# Side-chain changes in a minibinder against an Lrp/AsnC ligand binding domain

The target was an Lrp/AsnC ligand binding domain-containing protein from Actinomycetota. The site comprised the strand residues near its C-terminus, a neighboring strand and one face of a helix.

Target sequence: MASESRSQHNFDYNACSDGDRRGGRPVAVSAYILIQATVSAANVASDIRTLDGVESADDVSGPYDVIVRATAPDMDGLGQLVVARIQSVEGVTRTLTCPVVEL

Starting minibinder, 93 residues: SSSNSSSSSVFALKIRKEGGKAQIMMIANANPTDEDKEEFKELLREVDASADRLRKAARDYRILARFVIDEDEKKGLRLVAELFEEVAEEREQ

This is the structural model for those sequences.
């Protein structure tokens, strides 16, 4: 049975800076995260898929083993997702984060 | 003889979308040539973005660089931020 997705947490903490909000909503940030994993780690992509903020994680061919798409409320949240969660997945050896910048 | 230890084997995924948005994703190259830097700035000049938007993007790269452990990646992210700032400065001239 597929796990039900949680209701989206609105992580708008109202932390301090109201920033420049266009259209009245905070704009989330996103990134592709390129993963190198150990050869014996078969579950890296599926483990990463369970993390909040991860939209997809796919096994790929090339110099990296998994490509992850992720979102976060802001760039600090994205950095924490990578460092505290993705890098802690068993078998992950290196990550490379490529933020999506919209201009 | 320099050891080209694949520090420039960065997997770059660049997404460009016409119609009012440009998505730029450049994986940091710690040792870009002058031609690499100029190519990146030419892409930025084609984007109709204000100096403020370019400086905001530079700040995002600097924030991310603080989380990155690999020194070559960190240098590359900071260099990308500098290129955004250079184009922003040009637009204010």
């Amino acid at each position: 049975m597929a796990s039900e997705s949680r209701s989206q947490h609105n992580f708008d903490y109202n932390a301090c800076s109201d920033g420049d909000r266009r259209g009245g909503r905070p704009v989330a940030v996103s990134a592709y995260i390129l993963i190198q994993a150990t050869v014996s780690a078969a579950n890296v992509a599926s483990d990463i898929r369970t993390l909040d903020g991860v939209e997809s994680a796919d096994d790929v061919s090339g110099p990296y083993d998994v490509i992850v798409r992720a979102t976060a409320p802001d760039m600090d949240g994205l950095g924490q997702l990578v460092v505290a969660r993705i890098q802690s997945v068993e078998g992950v050896t290196r990550t490379l984060t490529c933020p999506v910048v919209e201009l | 003889s320099s050891s080209n230890s694949s520090s420039s084997s960065v997997f770059a995924l660049k997404i460009r979308k016409e119609g009012g948005k440009a998505q730029i994703m450049m994986i940091a190259n710690a040792n870009p040539t002058d031609e690499d830097k100029e190519e990146f700035k030419e892409l930025l000049r084609e984007v109709d973005a204000s100096a403020d938007r370019l400086r905001k993007a530079a700040r995002d790269y600097r924030i991310l660089a603080r989380f990155v452990i690999d020194e070559d990646e960190k240098k590359g992210l900071r260099l990308v931020a500098e290129l955004f700032e250079e184009v922003a400065e040009e637009r204010e001239q």

The binder's second strand paired with the target backbone at V101 and L103, while its second helix lay across target M75, D76, G79 and Q80. All structures and effects described here were computed by prediction, and none was measured. Each variant was built on, and compared with, the best design so far, called the current lead.

## 1. R53N

Binder R53, in the second helix, hydrogen-bonded to the backbone of target E102. Replacing it with asparagine was expected to leave affinity about the same, and the change was not kept. N53 only grazed target L103, so the lost bond seemed dispensable.

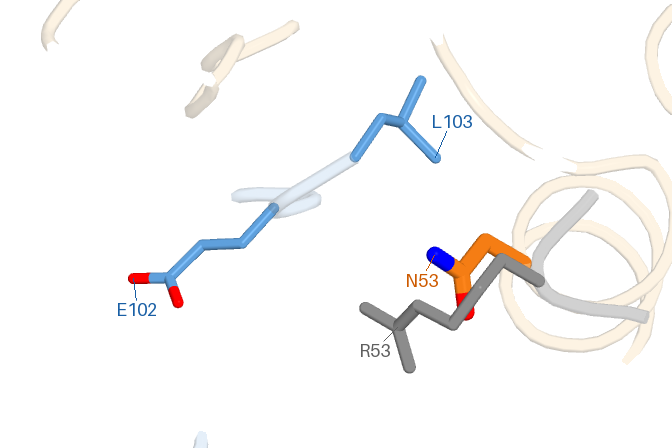
Close-up of R53N with target E102 and L103, showing the old side chain in gray, the new one in orange and target residues in blue. These views use one predicted model apiece and draw its polar contacts as dashes; a bond that most other predictions lack is treated as absent in the text.

## 2. E73S

In the third helix, binder E73 rested against target L96 and hydrogen-bonded to the backbone of T97. Serine here was expected to reduce affinity and was rejected. The variant could not be placed reliably on the target, possibly because serine is too short to make glutamate's contacts.

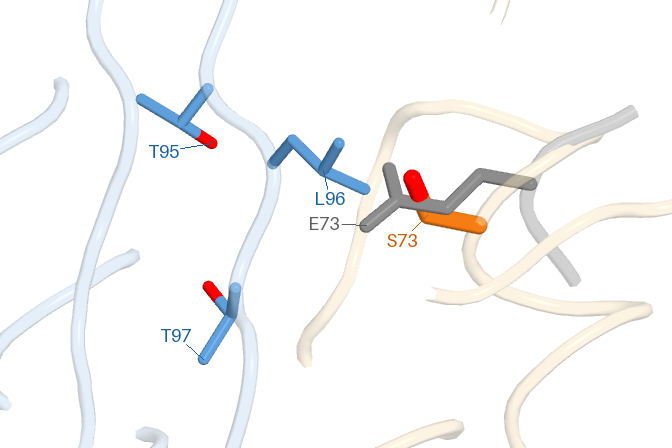
Close-up of E73S with target T95, L96 and T97.

## 3. S1N

Binder S1, at the N-terminus, had no lasting contact with the target. No appreciable shift in affinity was expected from asparagine, which was equally uninvolved. The starting design remained the current lead.

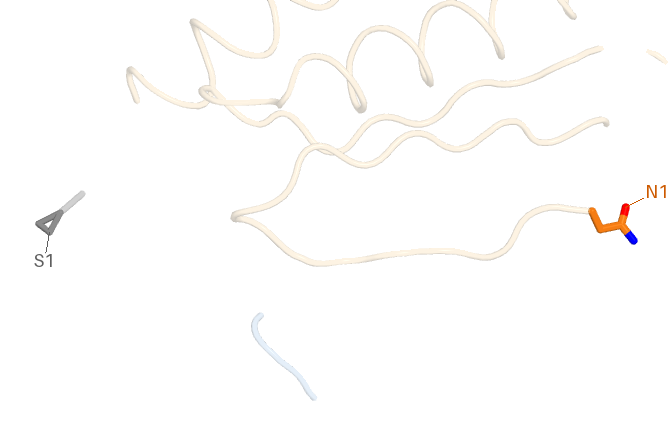
Close-up of S1N, with the old binder laid onto the new pose and no target residue near enough to draw.

## 4. L54Q

Binder L54, in the second helix, surrounded target L103 together with binder I24, V47, A49 and F84. Glutamine was expected to reduce affinity, so leucine stayed. No dependable binding pose emerged, probably because a polar amide suited this nonpolar pocket poorly.

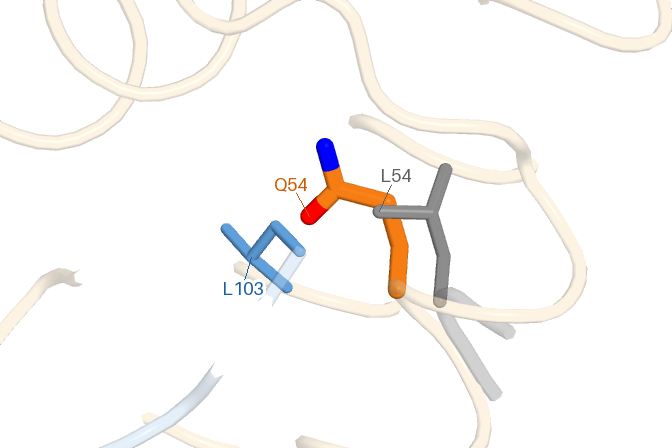
Close-up of L54Q with target L103.

## 5. L64V

Further along that helix, binder L64 lay against target T97 and P99. Shortening it to valine was expected to enhance affinity, and this variant became the current lead. V64 kept those contacts and also met target M75. New hydrogen bonds joined binder Y61 to the target P99 backbone and binder E73 to target T97, suggesting that the smaller residue let its neighbors settle differently.

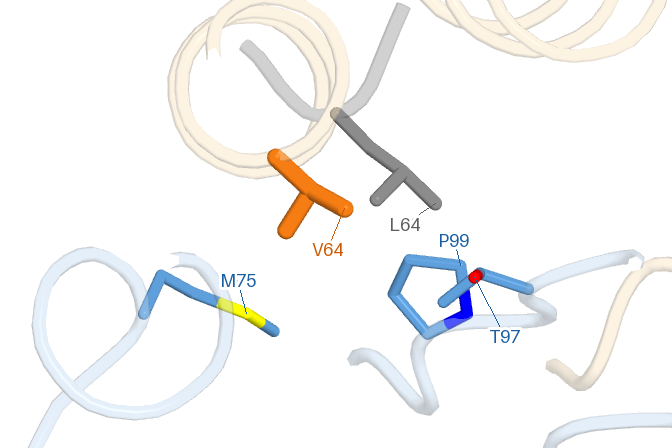
Close-up of L64V with target M75, T97 and P99.

## 6. A28P

Binder A28, in the loop after the second strand, only brushed target L96. With proline there, affinity was expected to rise, and the change was carried forward. P28 sat against target L96 and T97. Its ring probably supplied more nonpolar surface and may also have stiffened the loop.

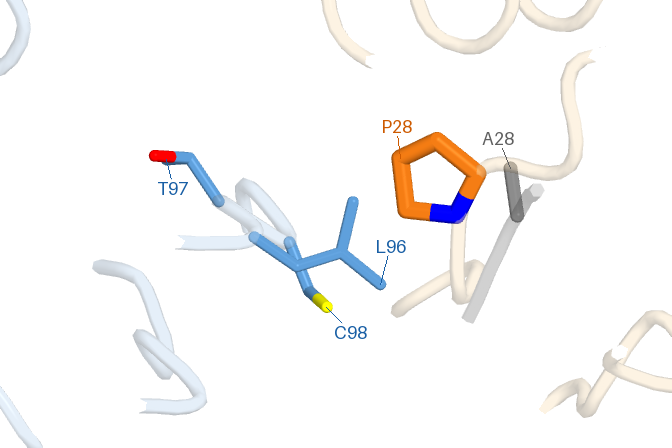
Close-up of A28P with target L96, T97 and C98.

## 7. E73R

Binder E73 now hydrogen-bonded to target T95 and T97, including the T97 backbone, and leaned on L96. Reversing its charge with arginine was expected to reduce affinity sharply, and the variant was discarded. R73 still touched L96 and bonded to the T95 backbone, but it lost the T97 bonds and brought a positive charge close to target R94. Contacts with target D76, Q80 and P99 also lapsed elsewhere. Repulsion and lost hydrogen bonding plausibly both contributed.

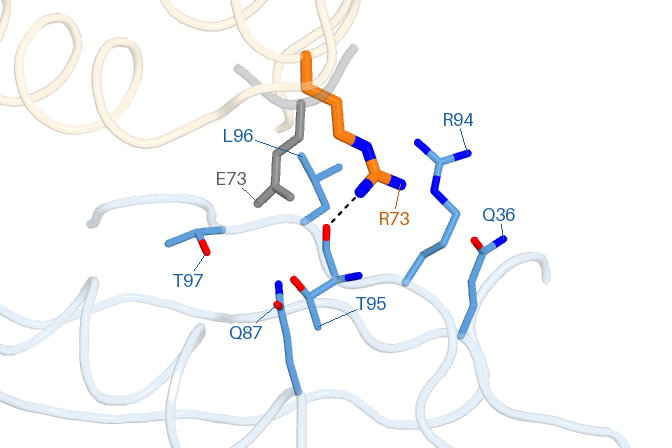
Close-up of E73R with target R94, T95, L96 and T97 among the residues drawn.

## 8. M26F

Binder M26, in the second strand, made marginal contact with target C98 and P99. Phenylalanine was expected to make little difference to affinity and was not adopted. The ring merely skimmed C98, apparently adding no useful surface, while binder F84 lost touch with target V101.

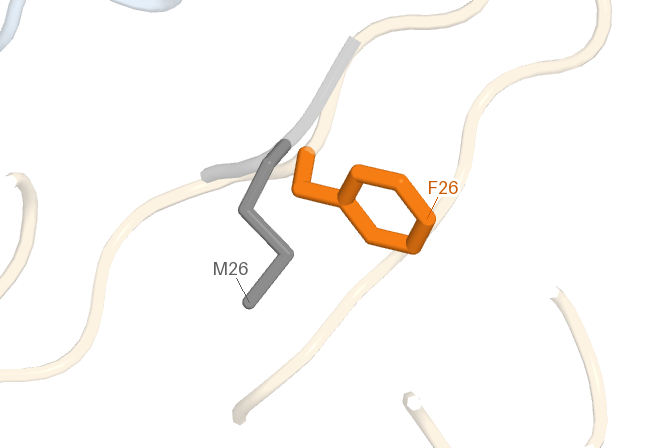
Close-up of M26F, with no target residue near enough to draw.

## 9. Y61F

Binder Y61, in the second helix, covered target P99 and V101 and hydrogen-bonded to the P99 backbone. Removing its hydroxyl was expected to reduce affinity greatly, so tyrosine was retained. F61 preserved the nonpolar contacts but could not form the bond, and other binder residues parted from target C98, D76 and Q80. In this lead, the hydroxyl may have helped hold the helix in position.

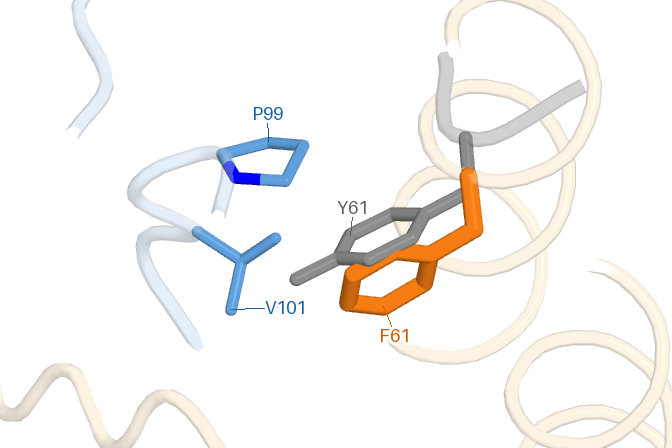
Close-up of Y61F with target P99 and V101.

## 10. A49L

Binder A49 touched target L103 from a loop. Enlarging it to leucine was expected to reduce affinity, and alanine stayed. L49 still met L103, as binder A22 now did, but binder L54 no longer reached it. Binder Y61 and I63 also lost target V101 and D76, respectively. The extra bulk probably crowded the pocket and shifted the helix.

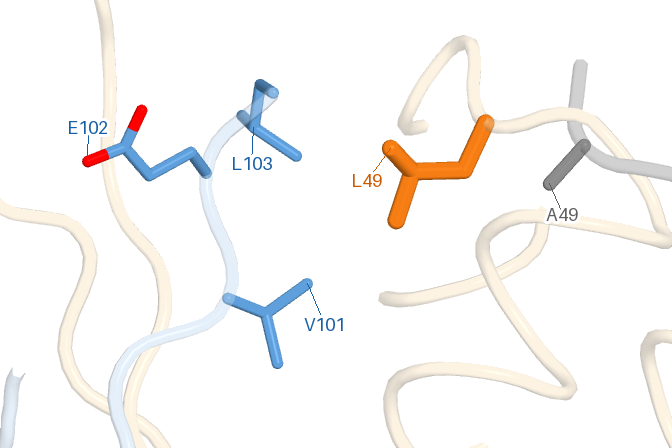
Close-up of A49L with target V101, E102 and L103.

## 11. F67Y

Binder F67, in the second helix, lay on target D76, G79 and Q80. Enhanced affinity was expected from the change to tyrosine, which entered the current lead. Y67 kept these contacts and added a hydrogen bond to D76. The likely benefit was a hydroxyl within reach of an acidic partner, gained without giving up the ring.

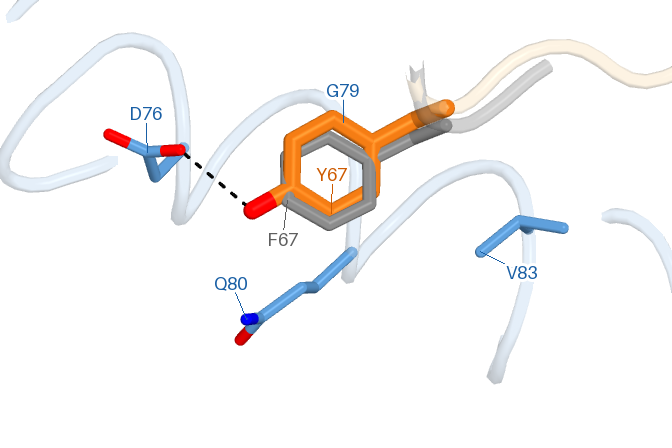
Close-up of F67Y with target D76, G79, Q80 and V83.

## 12. K17R, M25V and V64L

Binder K17, in the first strand, had no stable target contact. M25, in the second, touched target Y32, C98 and V100, and V64 touched target M75, T97 and P99. Together, K17R, M25V and the reversion V64L were expected to enhance affinity, and all were carried forward.

Each new residue had the same contacts as its predecessor, so none could be credited individually. Elsewhere, binder L13 met target Y32 and binder R53 bonded to the target E102 backbone. Binder I24 lost target L103, binder I27 lost target C98, and binder Y61 lost its bond to the target P99 backbone. These exchanges did not clearly explain the gain.

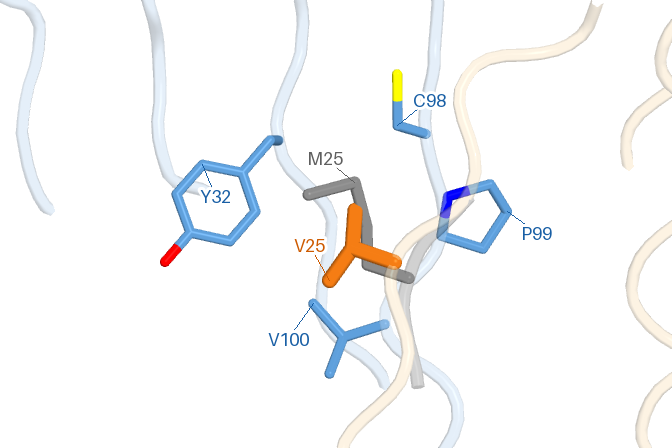
Close-up of M25V with target Y32, C98, P99 and V100.

## 13. S3L

Binder S3 lay in the N-terminal tail without a persistent target contact. Affinity was expected to be essentially unchanged with leucine, which likewise found no partner. The change was set aside.

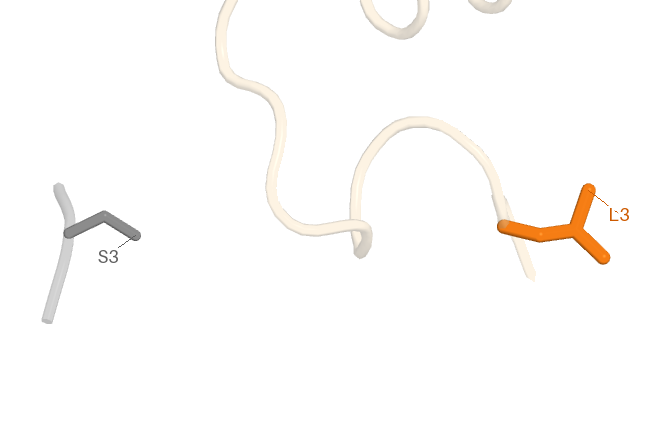
Close-up of S3L, with the old binder laid onto the new pose and no target residue near enough to draw.

## 14. S2P, M26F and L77F

Binder S2 had no regular target contact, M26 grazed target C98 and P99, and L77, in the third helix, grazed target T97 and P99. Combining S2P, M26F and L77F was expected to reduce affinity severely, and none was kept.

P2 remained uninvolved, F26 skimmed C98 and F77 pressed against T97. Binder E73 gained a salt bridge to target R94 but lost L96, and binder I27 regained target C98. The L13 and R53 contacts gained in variant 12 disappeared. The added rings may have disturbed the fit, although the cause could not be assigned to one change.

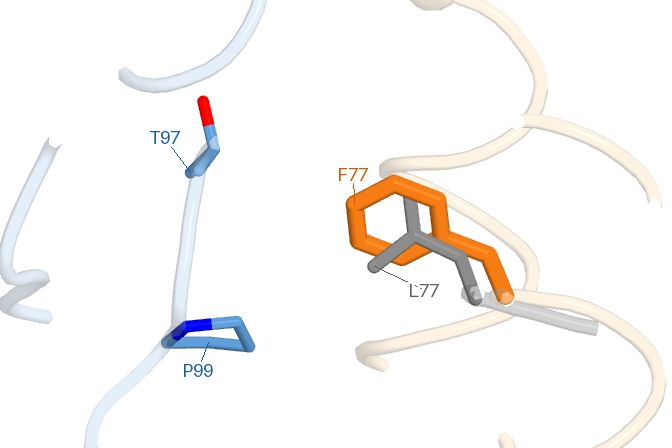
Close-up of L77F with target T97 and P99.

## 15. M26F

M26F was next made alone, with binder M26 still at the fringe of target C98 and P99. In this lead it was expected to reduce affinity, and methionine stayed. F26 was just as peripheral, while binder A57 lost contact with target V101. The contacts did little to explain the difference from variant 8, but the ring offered no evident benefit in either setting.

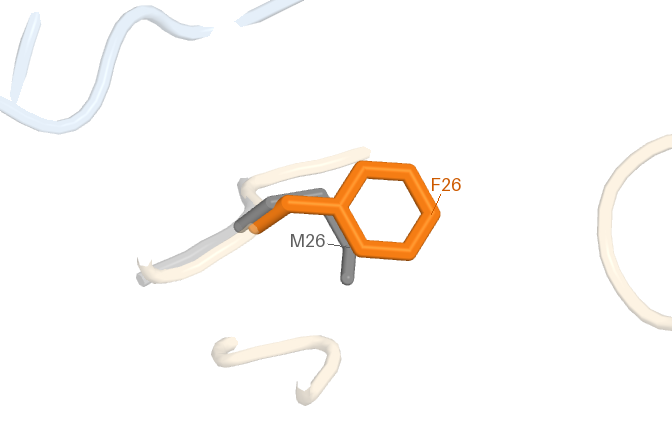
Close-up of M26F, with no target residue close enough to be shown.

## 16. K14P, I24E and E73V

Binder K14, in the first strand, hydrogen-bonded to target Y32. I24 paired backbone to backbone with target V101, and E73 touched target L96 and bonded to the T97 backbone. A large reduction in affinity was expected from K14P, I24E and E73V together, and the set was rejected.

The prediction gave no trustworthy arrangement of the complex. Proline can disrupt a strand, glutamate put a charge near nonpolar residues, and valine has no side-chain group for hydrogen bonding. Any of these could have contributed.

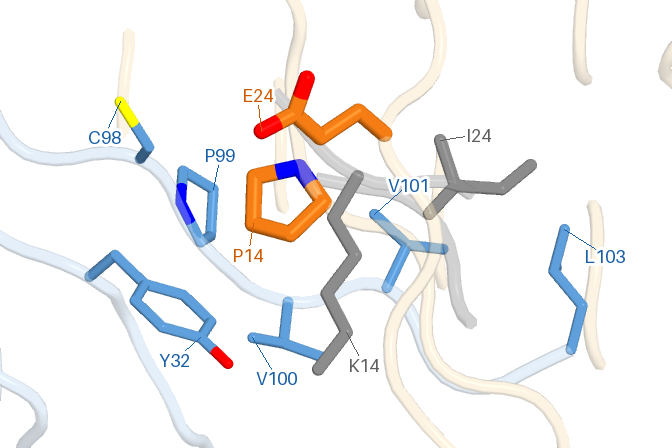
Close-up of K14P and I24E with target Y32, C98, P99, V100, V101 and L103.

## 17. Y61F

In the current lead, binder Y61 lay against target P99 and V101. The change to phenylalanine was expected to enhance affinity and was adopted. F61 kept those contacts, while binder M26 gained a backbone-to-backbone hydrogen bond with P99 and settled against P99 and V101. Binder L13 lost target Y32, and binder V25 lost target C98 and V100.

Unlike in variant 9, the hydroxyl had no bond to the target to lose. Its removal may therefore have cost little and allowed the strands to pair further.

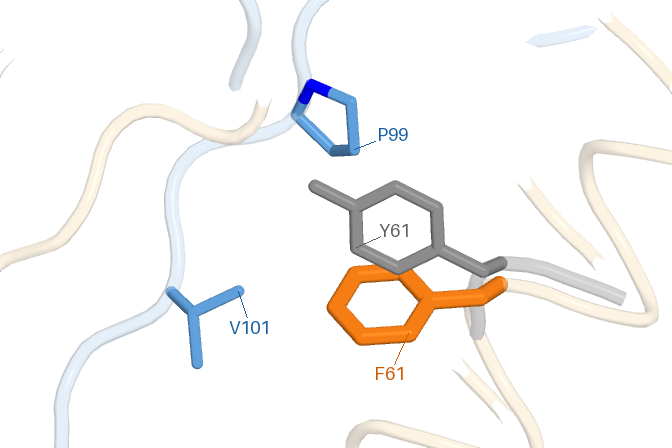
Close-up of Y61F with target P99 and V101.

## 18. V47I

Binder V47 bordered target L103 from a loop. Isoleucine was expected to leave affinity much as it was, and the change was not retained. I47 made the same contact, suggesting that the extra carbon was tolerated but added little.

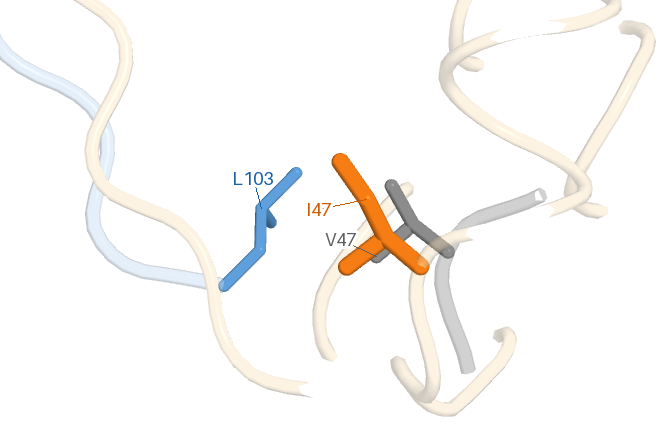
Close-up of V47I with target L103.

## The final design and what the target favors

Variant 17 was the best design overall, carrying K17R, M25V, A28P, Y61F and F67Y, with leucine restored at position 64. Its interface was predicted with confidence, and its expected affinity was far above that of the starting design.

Final sequence: SSSNSSSSSVFALKIRREGGKAQIVMIPNANPTDEDKEEFKELLREVDASADRLRKAARDFRILARYVIDEDEKKGLRLVAELFEEVAEEREQ

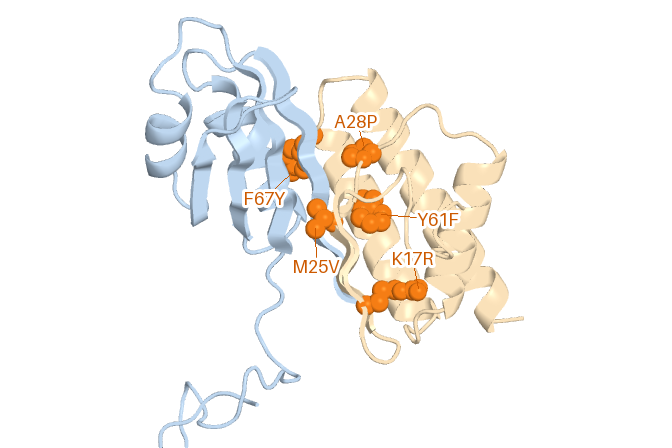
The whole final complex, with the target in pale blue, the binder in pale orange and side chains that differ from the start as orange spheres.

The predictions favored a binder strand whose backbone, at A22, I24 and M26, paired with target L103, V101 and P99. Around target L103 they favored a nonpolar pocket of binder V47, A49, L54 and F84, with position 49 kept small. Binder P28 suited target L96, and leucine or valine at binder position 64 covered target M75, T97 and P99.

Binder position 61 carried an aromatic ring over target P99 and V101, with tyrosine preferred when its hydroxyl bonded to the target and phenylalanine when it did not. The favored polar contacts were binder Y67 with target D76 and binder E73 with the target T97 backbone. Changes at binder positions 1 and 3 made little difference. The predictions argued against glutamine at binder position 54, leucine at 49, phenylalanine at 26 and serine at 73, and especially against a positive charge at 73, beside target R94.